Mutating a minibinder against a putative Se/S carrier protein

The target is a putative Se/S carrier protein-like domain-containing protein from Bacillota.

Target sequence: MQEYGVVLFYSTHEAMKAEKLAKEAQLNVRIIPTPEKIHASCGFSLKYELAEEAALCARLLQAEVQAEGFYHVKREGLKTEYELREDL

Starting binder sequence: GERIRELIEEIAELIEEFYEKYEGEESPDVRDVRYLIDQYEENLGFLLEQMSVEGIIDYLEEFLEFLEDVLA

Computed backbone of the complex, before any changes:
């Protein structure tokens, strides 16, 4: 069982900018293809560690990078469950 | 770099393994993985041109780990 966050962006440019900002802040993030089941404007998203969520959100806000949405993900092998985080 | 080429080659081997293992299977879970493989193959050239060396290595390592978990 893996648990992690996925943050969505309105464009590939914004996803890449967010990745750069997060890595400069020493956060552990990775670009991933946006899961098919998640409706998003852009085919790329950032995978992040849940423990670092507050730090990531703070960096995005500081840089005025607007996230399209946040999901918490639980995955085991082929099976994946998504929880939209409307509070973020 | 050589690390990027090694990752791409290893991913290609796992993609072949996935298609062999799930040949003919049409479950939603398998179709979701096929979709992600298609997106990977479609976008790799673009990402190699746009991402930093560190960024593309992380992207490739993440996708490799994903496929390894799927095939485990």
């Amino acid at each position: 069982m893996q648990e992690y966050g996925v943050v969505l962006f309105y464009s590939t440019h914004e996803a890449m900018k967010a990745e750069k900002l997060a890595k400069e802040a020493q956060l552990n993030v990775r670009i991933i293809p946006t899961p098919e089941k998640i409706h998003a404007s852009c085919g790329f998203s950032l995978k992040y560690e849940l423990a670092e969520e507050a730090a990531l959100c703070a960096r995005l806000l500081q840089a005025e990078v607007q996230a399209e949405g946040f999901y918490h993900v639980k995955r085991e092998g082929l099976k994946t469950e998504y929880e939209l985080r409307e509070d973020l | 770099g050589e690390r990027i080429r090694e990752l791409i080659e290893e991913i290609a081997e796992l993609i072949e393994e996935f298609y062999e293992k799930y040949e003919g299977e049409e479950s939603p879970d398998v179709r979701d993985v096929r979709y992600l493989i298609d997106q990977y193959e479609e976008n790799l050239g673009f990402l190699l041109e746009q991402m930093s060396v560190e960024g593309i290595i992380d992207y490739l390592e993440e996708f490799l780990e994903f496929l390894e978990d799927v095939l485990a």

All structures and binding outcomes here are computed predictions, not laboratory measurements.

The starting binder is the first reference, the best design so far. Its D29 and V70 both rest against target L78. What do D29G and V70L do?

Predicted affinity decreases sharply, and no reliable complex emerges. Glycine may loosen helix 2 and leucine may crowd L78, but the two effects cannot be separated.

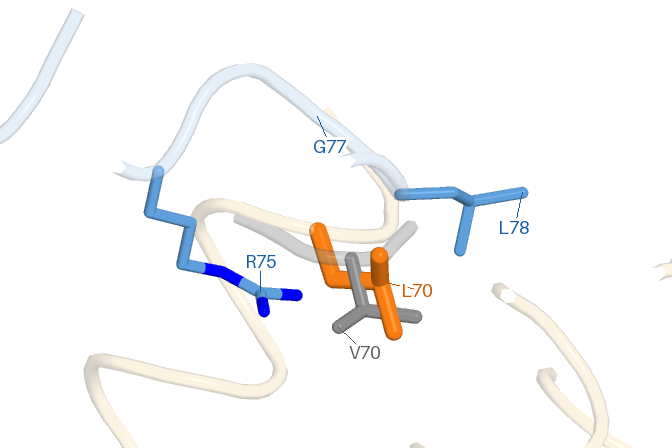
V70L near target R75, G77 and L78, with the old side chain gray, the new one orange and target residues blue. Only one of the repeated predictions is pictured each time, with dashes for its possible hydrogen bonds; some don't hold up in repeat predictions, and the text doesn't count them.

Binder D32 forms a salt bridge with target K37, while binder D69 pairs with target R75 and hydrogen-bonds to the G77 backbone. How do D32N and D69Q fare?

They come out far behind in the prediction, with no dependable placement. Amides can hydrogen-bond but carry no charge, so lost salt bridges are a plausible cause.

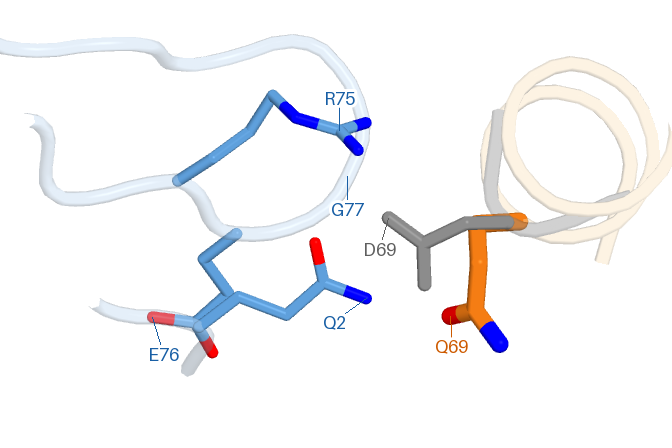
D69Q beside target R75, E76 and G77.

What about Y35H, L36Y and D58E, where the old side chains respectively touch target E36, pack against P33 and pair with K23?

Predicted affinity decreases, and the new contacts are uncertain. Tyrosine may fit poorly against P33, though any of the three mutations could be responsible.

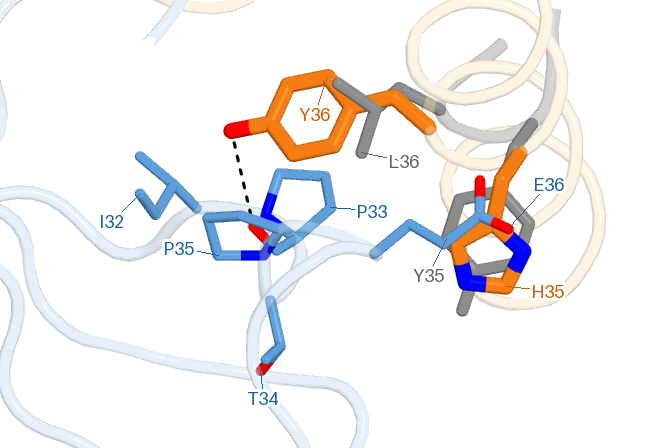
L36Y and Y35H along target residues I32 to E36.

Binder D32 lies near target E36 as well as K37, and binder Y59 covers target I31 and P33. What follows from D32K with Y59S?

This step falls far behind in the prediction and yields no trustworthy pose. Lysine could repel K37, and serine is probably too small to cover that nonpolar patch.

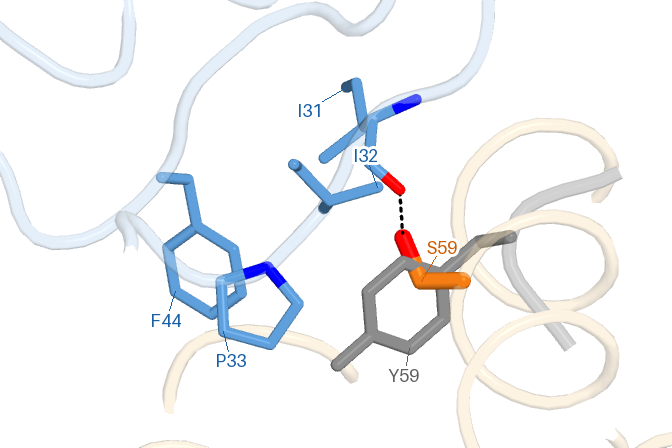
Y59S facing target I31, P33 and F44.

Binder Y35 leans on target E36, and binder D69 engages target R75 and G77. How does the design respond to Y35N and D69T?

It comes out behind in the prediction, its position unresolved. Giving up an aromatic ring, a salt bridge or both may account for this.

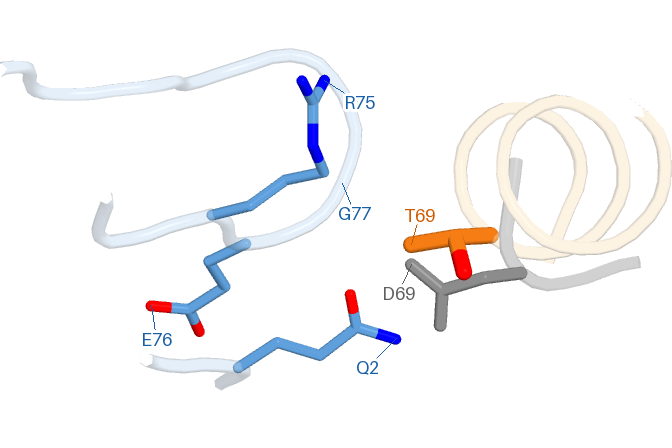
D69T near target R75, E76 and G77.

Binder N43 and L47 in helix 2 meet target F44, and M51 in the following loop meets target I31. What happens with N43G, L47F and M51Y?

There is a large decrease in predicted affinity, with no clear binding mode. Two new rings might overfill the site, and glycine might destabilize the helix.

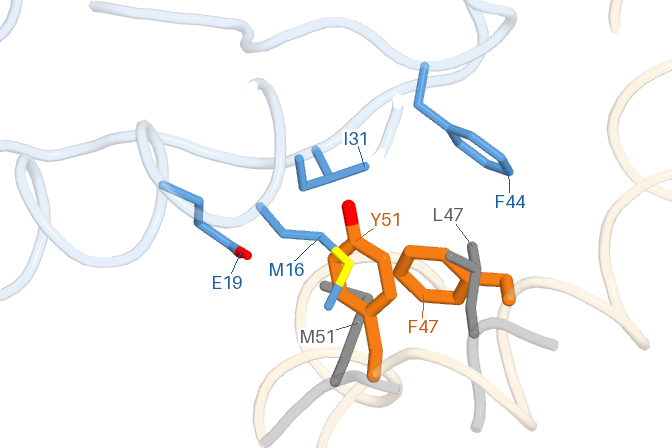
M51Y and L47F near target M16, I31 and F44.

Binder V33, Q39 and E54 only graze target L78, P33 and K23, respectively. Do V33T, Q39N and E54R matter?

Together they land far behind in the prediction and cannot be placed reliably. Such faint contacts explain little, although arginine could be unwelcome near the positive K23.

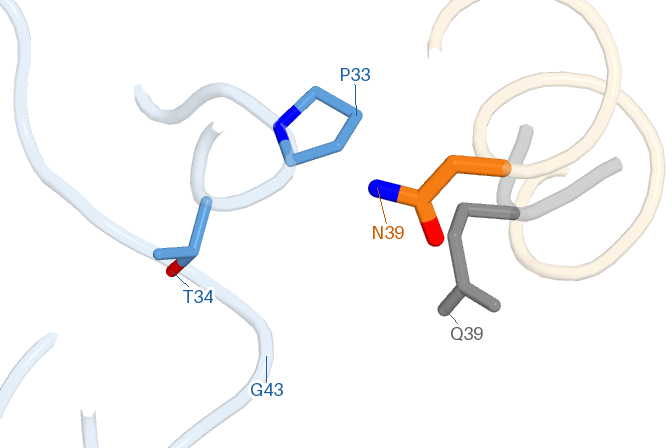
Q39N beside target P33, T34 and G43.

What comes of N43S, E54I and G55K, given that binder N43 lies against target F44 while binder E54 and G55 skim target K23 and E19?

Predicted affinity decreases steeply, leaving the geometry in doubt. Perhaps lysine lacks room where glycine sat, or the acid near K23 is missed.

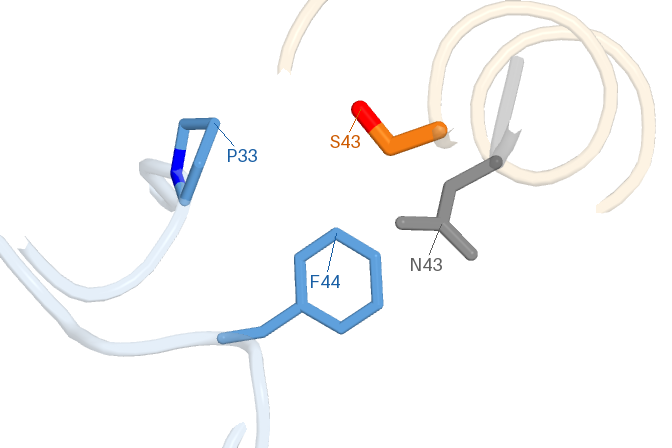
N43S near target P33 and F44.

Binder R31 brushes target E36, and binder F66 lies against target R75. Where do R31H and F66L leave the design?

It ends up behind in the prediction, without a convincing pose. An aromatic face suits arginine's flat, charged group, and leucine may be a poor substitute, though R31H could contribute too.

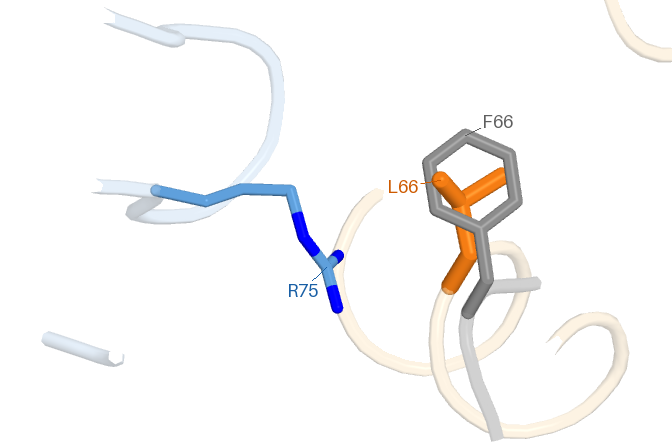
F66L next to target R75.

Binder D32 pairs with target K37 but sits close to the like charge of target E36. What does D32E do alone?

Predicted affinity increases greatly, and this design becomes the reference. E32 packs against target E36 and hydrogen-bonds to its backbone, although the like charges stay close and the K37 bridge is gone. Since the charge is unchanged, the gain probably comes from glutamate's longer reach.

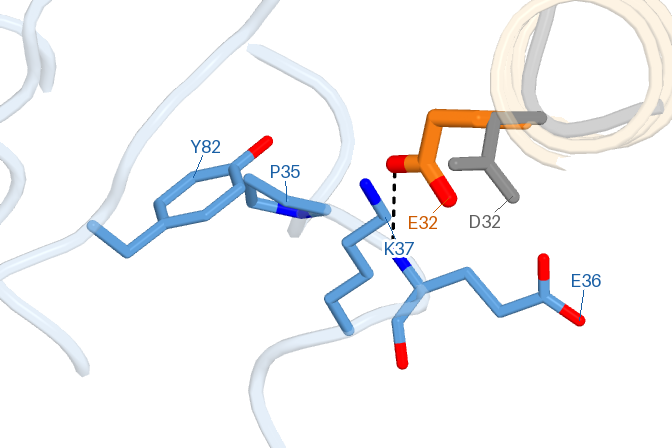
D32E among target P35, E36, K37 and Y82.

In this reference, binder L36 lightly touches target P33 to P35, binder Y40 has no lasting partner, and binder N43 meets target F44. What is the effect of L36M, Y40W and N43S?

The trio comes out far ahead in the prediction and joins E32 in the reference. M36 settles onto P33, W40 brushes it, and S43 still meets F44. Binder E32 leaves target E36 for a salt bridge with K37 and a hydrogen bond to Y82. Flexible methionine may fit the proline ring better, but no single mutation can be credited. N43S also appeared in a losing step, which suggests that E54I or G55K was the trouble there.

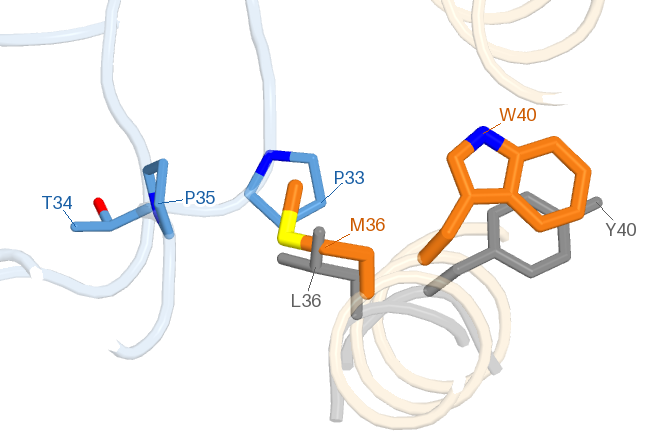
L36M and Y40W by target P33, T34 and P35.

On helix 3, binder E65 pairs with target R30 and binder F66 rests on target R75. How do E65Y and F66D compare with the reference?

They trail far behind in the prediction, with no credible complex. The loss of a salt bridge and of the ring against R75 likely outweighs any attraction the new aspartate offers.

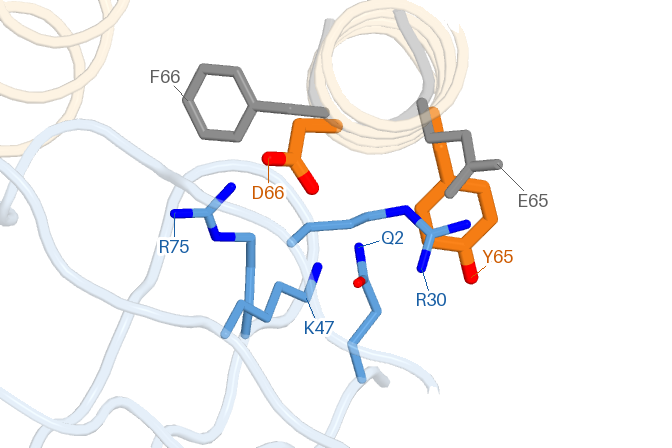
F66D and E65Y near target R30, K47 and R75.

Binder L47 contacts target F44, and binder M51 contacts target I31. What do L47I and M51L bring?

Predicted affinity increases, so both enter the reference. I47 stays on F44, and L51 reaches target M16 as well as I31. Binder Q50 lets go of M16, while binder D58 gains a salt bridge with target R30. Branched aliphatic side chains may suit this hydrophobic patch better than the rings tried earlier.

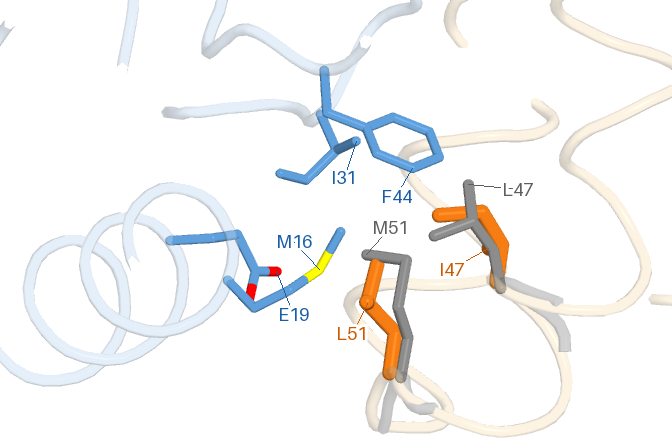
M51L and L47I facing target M16, I31 and F44.

Binder F46 now spans target T12, M16 and F44. What changes with F46L?

Predicted affinity holds about level, and the reference keeps F46. Leucine retains M16 and F44 but loses T12, while binder Q50 returns to M16. The ring seems dispensable, perhaps because Q50 compensates.

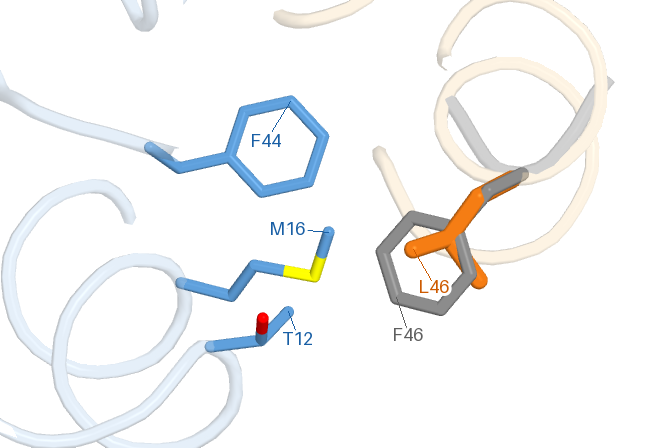
F46L beside target T12, M16 and F44.

Binder E2 and K21 in helix 1 make no persistent target contact, whereas F66 touches target R75. How do E2R, K21R and F66Y perform?

The prediction is roughly a tie, and none is carried forward. Both arginines remain without steady partners, Y66 lies against R75, and binder V70 closes in on target L78. Beside the leucine and aspartate results, this suggests that position 66 prefers an aromatic ring.

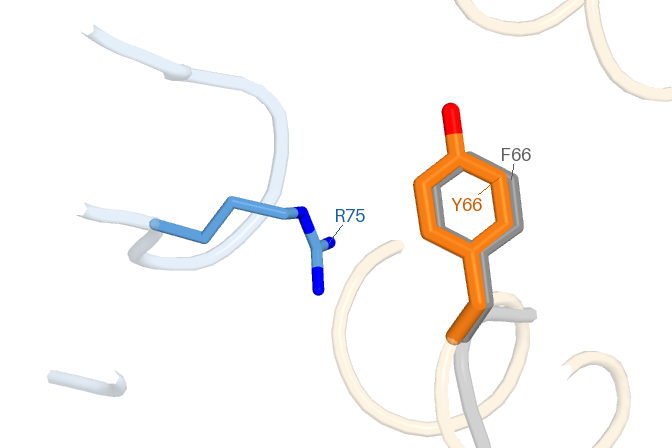
F66Y next to target R75.

Binder V70 makes only glancing contact with target R75, G77 and L78 in the reference. What does V70S do?

Predicted affinity is essentially unchanged, so V70 stays. S70 hydrogen-bonds to R75 and binder F18 meets L78, but binder D69 loses its salt bridge with R75. These gains and losses may cancel.

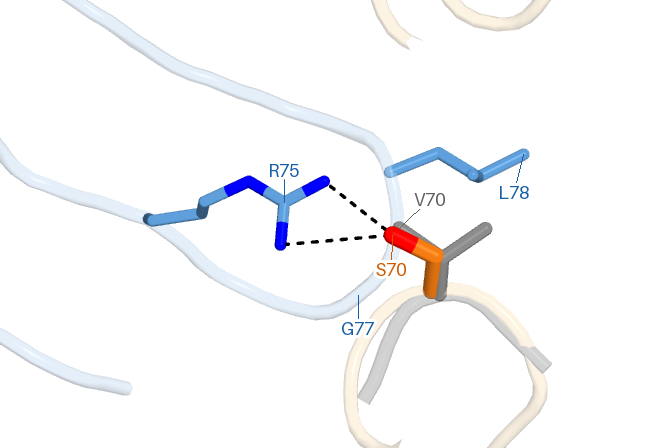
V70S near target R75, G77 and L78.

Which design is best overall? It carries D32E, L36M, Y40W, N43S, L47I and M51L, and comes out far ahead of the start in the prediction, with a confidently modelled interface.

Final binder sequence: GERIRELIEEIAELIEEFYEKYEGEESPDVREVRYMIDQWEESLGFILEQLSVEGIIDYLEEFLEFLEDVLA

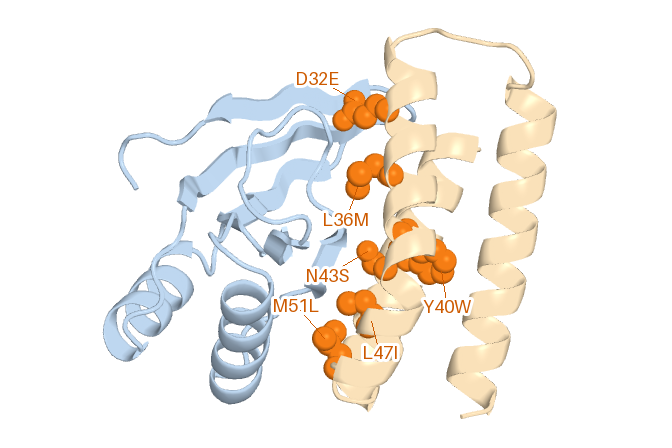
The whole final complex, with the target pale blue, the binder pale orange and side chains that differ from the start as orange spheres.

What does this target want from a binder? The predictions favor close, mostly hydrophobic packing, with binder M36, Q39 and W40 over target P33, binder S43, F46 and I47 around target F44, and binder L51 and Y59 on target I31. Leucine serves about as well at binder position 46, and branched aliphatic residues suit 47 and 51.

Around that core, they favor acids facing the target's positive charges. Glutamate at binder position 32, which ends up reaching target K37 and Y82, is the only gain traced to a single mutation. Binder D58, E61, E62 and E65 face the target's K23, R30 and K47 cluster, while binder D29 and D69 pair with target K79 and R75. Phenylalanine or tyrosine at binder position 66 also suits R75.

The changes to avoid are less certain, because each was tested alongside others. The predictions disfavor designs that neutralize or reverse the interface acids, strip the rings from binder positions 35, 59 or 66, put glycine into helix 2, or introduce rings at 36, 47 and 51 or lysine at 55.